Side-chain swaps in a minibinder against a DUF2203 family protein

The target is a bacterial DUF2203 family protein.

Target sequence: MSNVFHINSRRTFSEDDARSLLPVVRRITDQAVRSSSEIQEQLRWVPKEEALYHRLTKQLESIIRTWASKISRLGCGPRGIWLVDFDAGNGWFSWRYGDDDLNFFTSNQISRGVASSAFEELLS

Starting binder sequence: MRLTMRIEEDYPDPAEGLYAVVDIELDADDDAVDIAVAADEFVPDFIRLIHFEDRDGKRYLVVVLRDDFDEEDFRVLERRLGEFKAALEEERAQ

Structure prediction before any mutation:
């Protein structure tokens, strides 16, 4: 086992560290997905002109912000709805709601960022 | 489940300075995911990092917190997690 902890190394994950944390990430994301799905279902039947539509949209944004904050406190990077990156140094492990397992990408690969400018603005 | 608190200087990540560190020793029947999610929900403003450690054959949830997390905050966390665990055990017994 590597015991090399440096001030900045906690922002990088070994595969074992990421896999150990993944069940917590799954649980937090499952909760957010379920809450947001309830609101999205209501939004289907509410005209965009209604005050209720605006309130439900704000609730949805709040759920996403809360999710992202929880993911960040685990040392992970929330990169989109519902996409989480685990920085590994020369690459990253990626997980999105619905994936069975982590996917690894190297830094020299061009990875489509799934974070839209709207998502990044929501988090800022 | 047993909680202890210590103060660490220059904990590897997050960076330099003092940190409160709460070690949550998990028993065999503790659900590590439930406890981790609950701990995060109970003290979100203090948390800098959460991770797991295995030491001496025991599993720990390690919660690294800002250094202004004090003994009173620790006792509140300990009480709330204890109540949470008791509620889960009652629910499963029904």
């Amino acid at each position: 086992m590597s015991n090399v902890f440096h001030i900045n190394s906690r922002r990088t994950f070994s595969e074992d560290d990421a896999r150990s944390l993944l069940p917590v990430v799954r649980r937090i994301t499952d909760q957010a997905v379920r809450s947001s799905s309830e609101i999205q279902e209501q939004l289907r039947w509410v005209p965009k002109e209604e005050a209720l539509y605006h309130r439900l949209t704000k609730q949805l944004e709040s759920i996403i912000r809360t999710w992202a904050s929880k993911i960040s406190r685990l040392g992970c990077g929330p990169r989109g709805i519902w996409l989480v990156d685990f920085d590994a140094g020369n690459g990253w492990f990626s997980w999105r709601y619905g994936d069975d397992d982590l996917n690894f990408f190297t830094s020299n690969q061009i990875s489509r960022g799934v974070a839209s400018s709207a998502f990044e603005e929501l988090l800022s | 489940m047993r909680l202890t608190m210590r103060i660490e200087e220059d904990y590897p990540d997050p960076a330099e300075g003092l940190y409160a560190v709460v070690d949550i020793e998990l028993d065999a029947d503790d659900d590590a995911v439930d406890i981790a999610v609950a701990a995060d929900e109970f003290v979100p403003d203090f948390i800098r990092l959460i991770h797991f450690e295995d030491r001496d054959g025991k599993r720990y949830l390690v919660v690294v917190l800002r250094d202004d997390f004090d003994e009173e905050d620790f006792r509140v966390l300990e009480r709330r997690l204890g109540e949470f665990k008791a509620a889960l055990e009652e629910e499963r017994a029904q």

All structures and binding outcomes here are computed, not measured.

Trial 1 is E53G, which strips an acidic side chain from the binder's fourth strand. The starting design, our baseline, cannot be placed reliably on the target, so Glu53 has no known partner. The predicted outcome is a loss. The variant has no dependable placement either, though glycine's flexibility generally suits strands poorly.

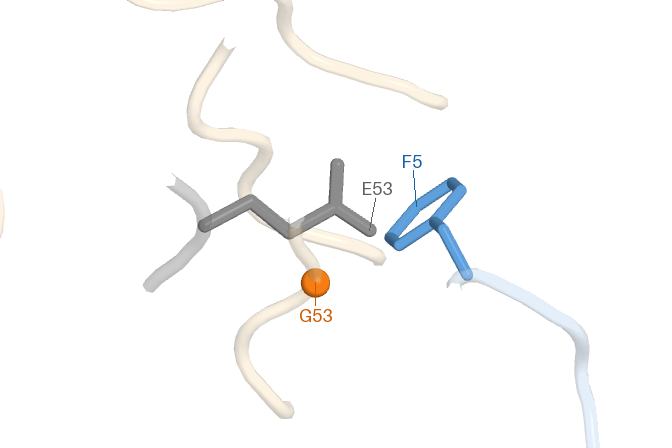
E53G is shown with target Phe5, with the old side chain gray, the new one orange and the target blue. The close-ups each come from a single predicted structure, whose polar contacts are dashed; the text follows the consensus of the predictions, so the two can differ.

Trial 2, D34E+V37S, lengthens an acid and makes a hydrophobic position polar in the binder's first helix, where contacts are undefined. With these swaps, modelled binding declines. No clear interface emerges to say which is responsible.

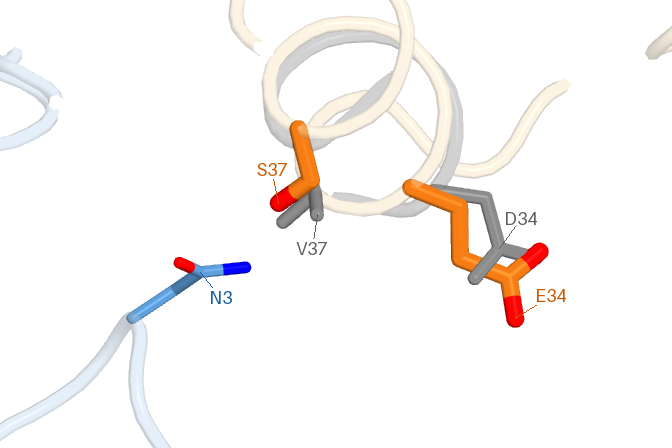
V37S and D34E are shown with target Asn3, the old binder laid onto the new pose.

Trial 3, V33L+E41R+P44A, enlarges Val33 and reverses the charge at Glu41 in that helix, and replaces a loop proline. None has an established partner. Predicted affinity falls below the baseline's, and the docking remains too uncertain to explain why.

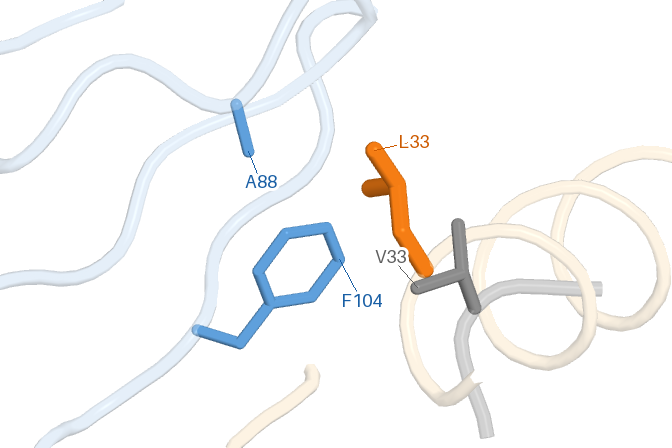
V33L is shown with target Ala88 and Phe104, the old binder laid onto the new pose.

Trial 4, D13N+V37T, neutralizes Asp13 in the binder's second strand and puts a hydroxyl at helix position 37, both without known contacts. The variant is expected to be less able to bind. Both swaps roughly preserve shape, so charge or polarity may matter, but there is no trustworthy interface to check.

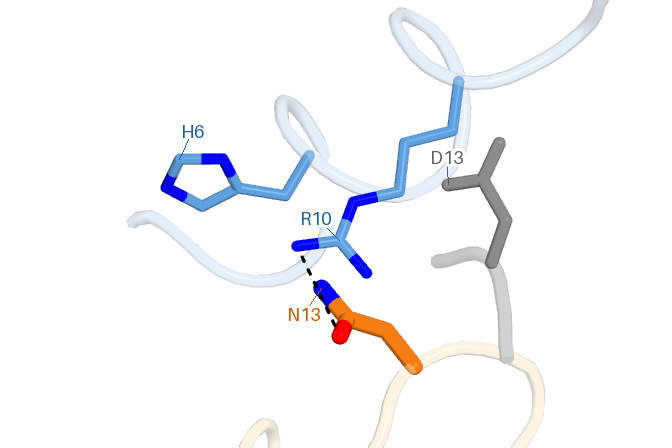
D13N is shown with target His6 and Arg10, the old binder laid onto the new pose.

Trial 5, P44S+F46N+L49A, makes two binder loop residues polar and trims Leu49 in the fourth strand. What they originally touch is unresolved. The binder is predicted to be looser than the baseline. Its position stays uncertain, and lost hydrophobic packing is only a possible cause.

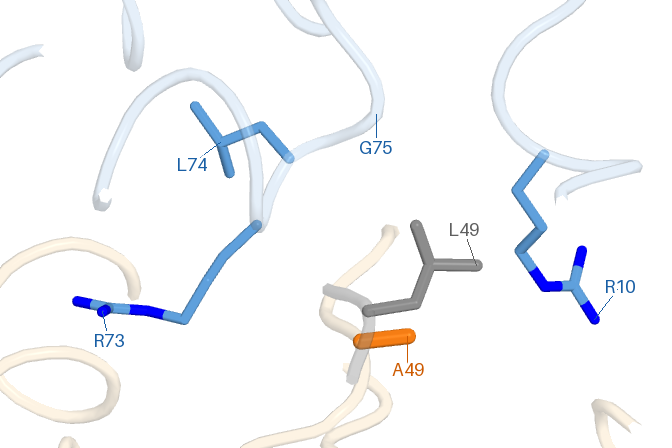
L49A is shown with target Arg10, Arg73, Leu74 and Gly75.

Trial 6, D34G+E41V+I47T, removes two acids from the binder's first helix and makes a loop isoleucine polar, all with partners unknown. The computed outcome is a decline. No reliable contacts appear, though glycine and valine could both make the helix less stable.

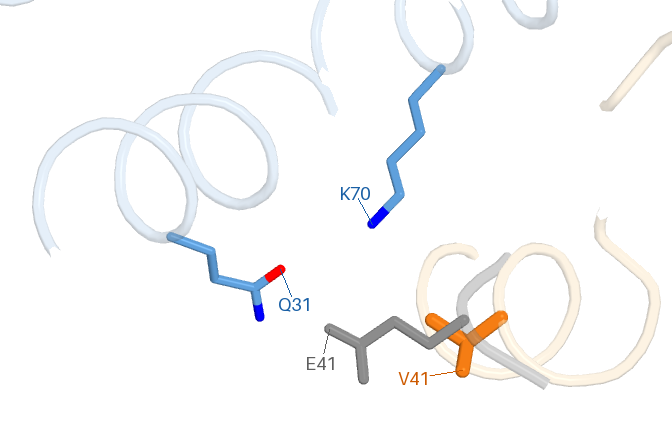
E41V is shown with target Gln31 and Lys70.

Trial 7, D40H+P44E, takes an acid off the same helix and adds one to the following loop. Neither old residue has a defined contact. Against the baseline, the prediction is a loss, with no credible binding geometry to account for it.

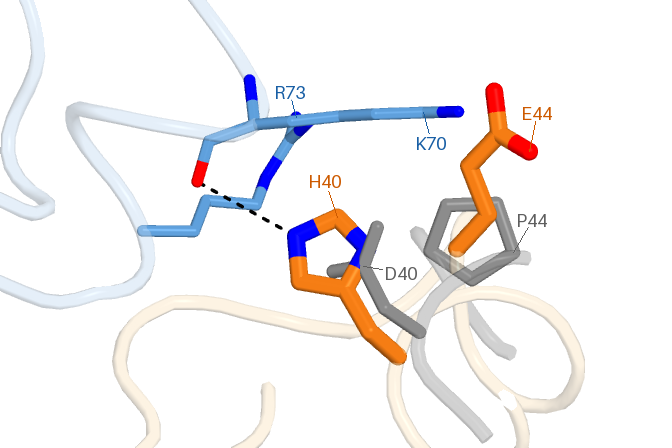
D40H and P44E are shown with target Lys70 and Arg73.

Trial 8, E16D+A36G, shortens Glu16 in the binder's third strand and removes the methyl of Ala36 in its first helix, neither with an assigned partner. Binding is expected to weaken. The docking is still unresolved, but aspartate is a poor strand former and glycine a poor helix former.

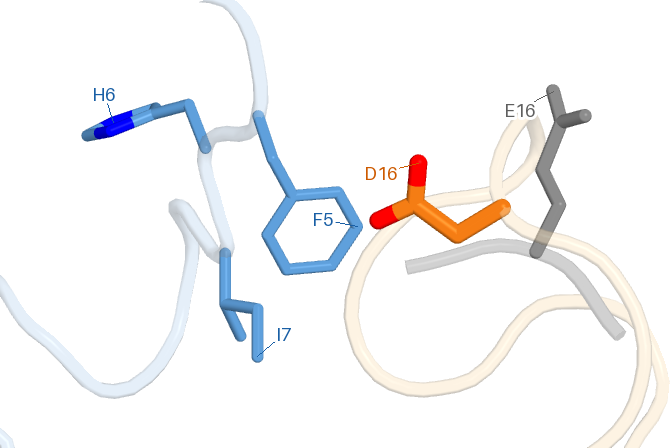
E16D is shown with target Phe5, His6 and Ile7.

Trial 9, P12T+A36G, pairs that helix swap with a replacement for Pro12 in the binder's second strand, whose contacts are also unknown. Computed affinity decreases, and no firm placement results. Gly36 is common to this loss and the previous one, which makes it a suspect, although it is not tested alone.

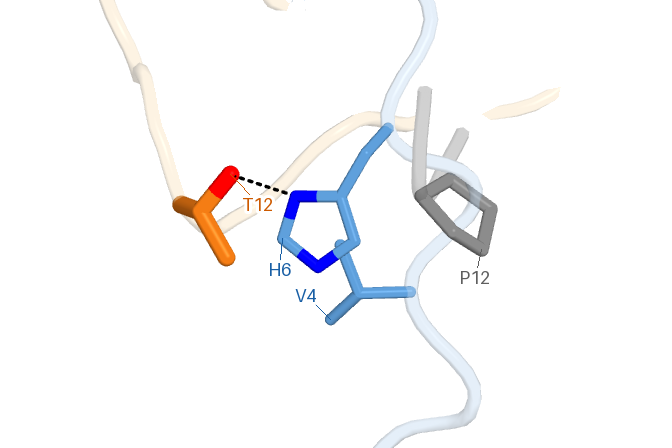
P12T is shown with target Val4 and His6, the old binder laid onto the new pose.

Trial 10, P12M+F52S, puts methionine at binder position 12 and removes the ring of Phe52 from the fourth strand. Their starting contacts are undetermined. The variant is predicted to bind less well. Losing an aromatic surface could cost packing, but the modelled complex is too doubtful to show it.

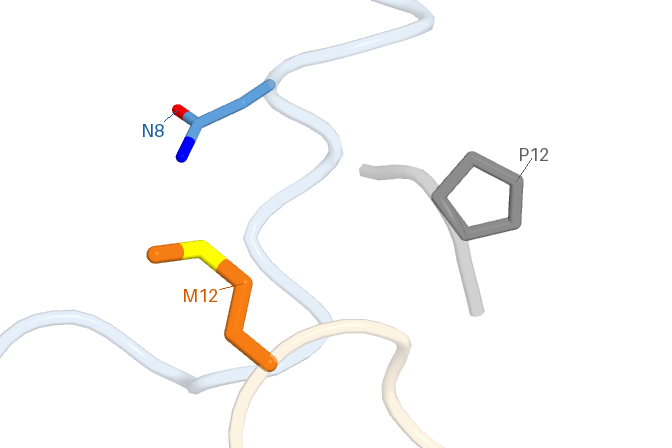
P12M is shown with target Asn8, the old binder laid onto the new pose.

Trial 11, D13T+E41Q+F52Y, neutralizes two binder acids and adds a hydroxyl to Phe52, none with known partners. The prediction is a looser binder, again without an interface solid enough to explain it. The starting design remains the baseline.

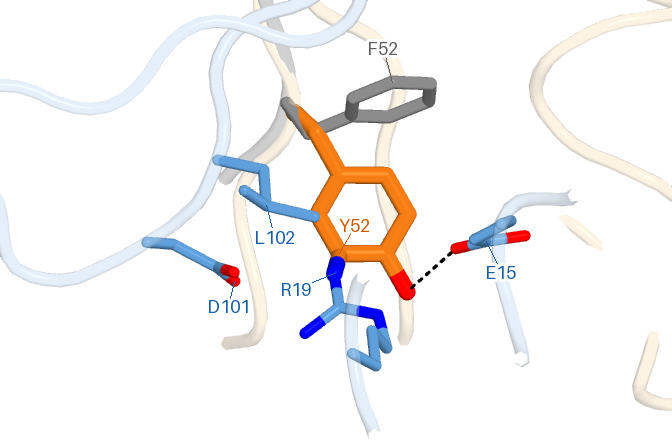
F52Y is shown with target Glu15, Arg19, Asp101 and Leu102, the old binder laid onto the new pose.

Trial 12, D23L+E41D, makes Asp23 in the binder's third strand hydrophobic and shortens Glu41 in its first helix. Neither has a defined contact. The computed outcome is an improvement, and both swaps enter the baseline. The binder now has a credible placement, with Asp41 forming a salt bridge to target Lys70, while Leu23 makes no lasting target contact. The shorter acid may present its charge better, or leucine may stabilize the strand; the two effects cannot be separated.

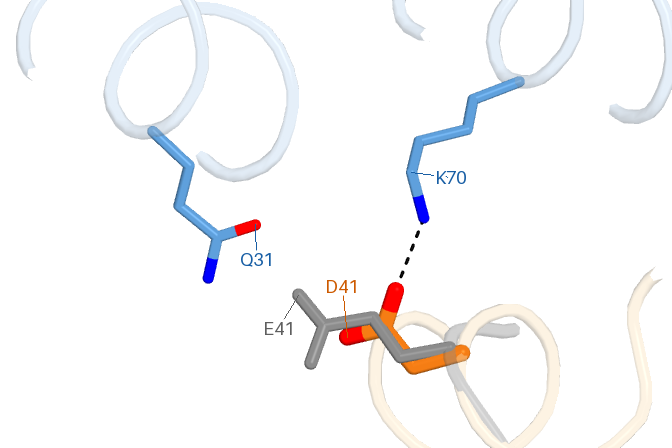
E41D is shown with target Gln31 and Lys70.

Trial 13, V43I+I47T, changes two binder loop residues. Val43 has no regular target partner, and Ile47 rests against target Arg73. The predicted result is a gain, so both swaps are kept. Ile43 still lacks a partner and Thr47 still rests on Arg73, so the contacts do not explain the gain. A smaller, polar side chain may suit the charged neighbor. I47T is also part of the loss in trial 6, so any benefit may depend on the accompanying residues.

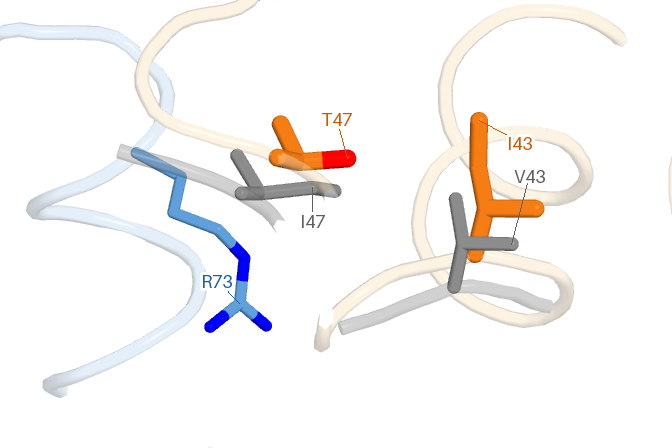
I47T and V43I are shown with target Arg73.

Trial 14 is A15G+V33I. Binder Ala15 lies in a loop with no consistent target contact, while Val33 in the first helix nestles against target Pro23, Val24 and Arg27. Modelled binding declines sharply, and the baseline stands. Ile33 meets the same residues, but the binder shifts and its Arg48 now packs against target Ile7. The extra bulk may crowd a snug site, though a more flexible loop at Gly15 could also contribute.

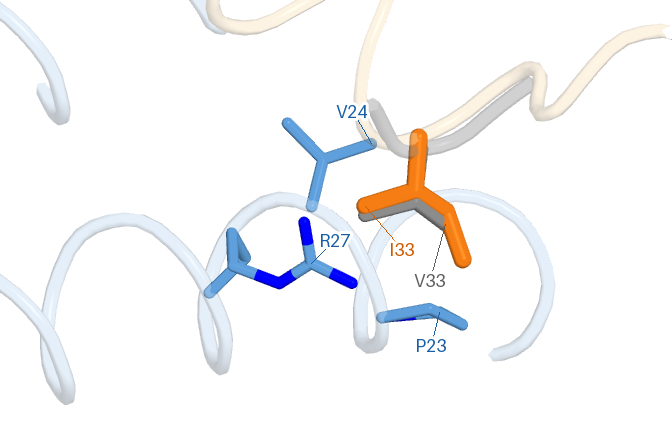
V33I is shown with target Pro23, Val24 and Arg27.

Trial 15, E9R, reverses the charge of binder Glu9, a loop residue with no persistent target contact. Predicted affinity increases, and the swap joins the baseline. Arg9 finds no persistent partner either, so direct contacts offer no explanation. It might ease charge repulsion within this very acidic binder.

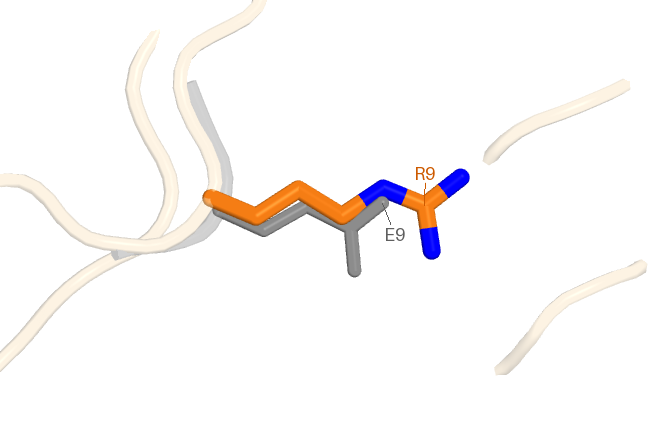
E9R is shown with no target residue close enough to draw.

Trial 16, D34E+D40E, lengthens two acids on the binder's first helix. Asp34 forms a salt bridge with target Arg27, and Asp40 pairs with target Lys70 and Arg73. The variant is predicted to bind less well and is dropped. Glu34 only grazes Arg27, while Glu40 lies against both its partners but keeps the salt bridge only to Arg73. Binder His51 and Val64 gain packing against target Phe5 and Ile7, respectively, apparently without compensating. The longer side chains probably carry their charges past the best pairing positions.

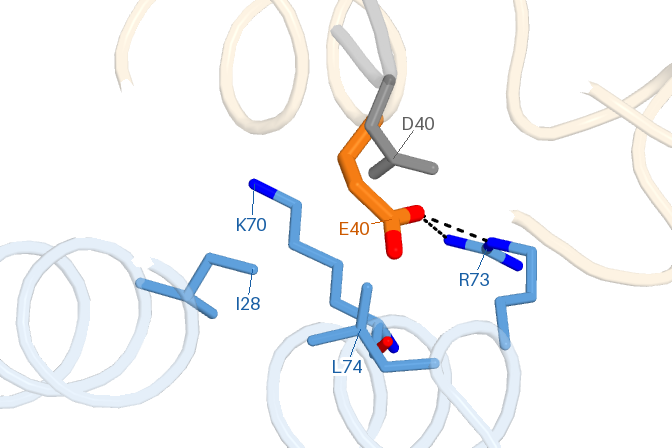
D40E is shown with target Ile28, Lys70, Arg73 and Leu74.

Trial 17 is R48K+H51F+V64K. On the binder's fourth strand, Arg48 brushes target Ile7 and Arg73, and His51 leans on target Arg11. Val64, on the fifth strand, has no stable target contact. The binder is predicted to be tighter, and all three swaps are kept. Lys48 brushes only Arg73, Phe51 just skims Arg11, and Lys64 gains no partner. These lighter contacts do not account for the gain, which might come from the binder's fold or overall charge.

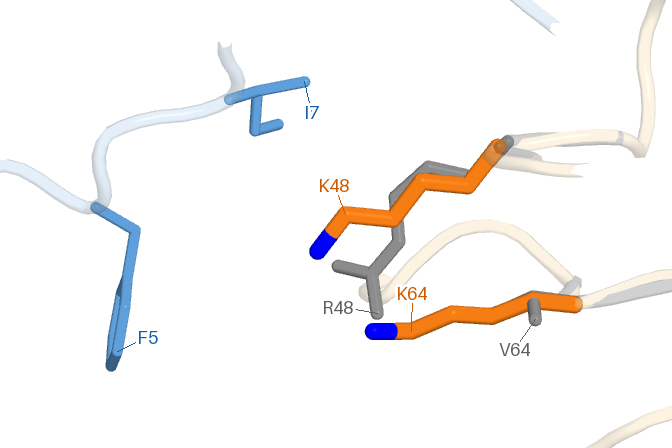
R48K and V64K are shown with target Phe5 and Ile7.

The best design overall carries E9R+D23L+E41D+V43I+I47T+R48K+H51F+V64K. It is predicted to bind far better than the start, with a confidently modelled interface.

Final binder sequence: MRLTMRIERDYPDPAEGLYAVVLIELDADDDAVDIAVAADDFIPDFTKLIFFEDRDGKRYLVVKLRDDFDEEDFRVLERRLGEFKAALEEERAQ

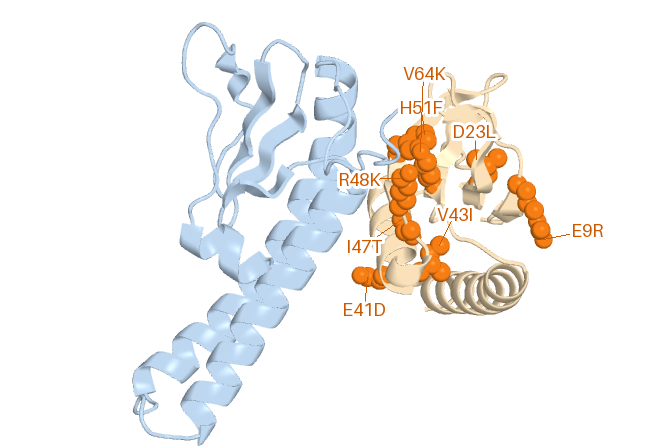
The whole final complex is shown with the target pale blue, the binder pale orange and the side chains that differ from the start as orange spheres.

The predictions favor a binder that meets this target's basic, helical face with short acids. On the binder's first helix, Asp34 pairs with target Arg27, Asp40 with Lys70 and Arg73, and Asp41 with Lys70. Compact hydrophobic residues fill in around them: binder Val33 against target Pro23, Val24 and Arg27, Ala36 against Val24, and Val37 against Arg27.

The binder's fourth strand and the loop before it supply the rest. Binder Thr47 sits against target Arg73, the aliphatic Leu49 and Ile50 cover target Leu74, and the aromatic Phe52 covers target Val24. Ile50 also makes a backbone-to-backbone hydrogen bond with target Arg73, which argues for preserving the strand's shape.

The predictions disfavor variants that lengthen or remove the binder's interface acids, enlarge Val33, put glycine in the first helix, make Val37 polar, or trim Leu49 or Phe52. Those warnings all come from combined swaps, so each is tentative. Positions outside the contact patch deserve attention too, since E9R alone improves predicted binding without any lasting contact with the target.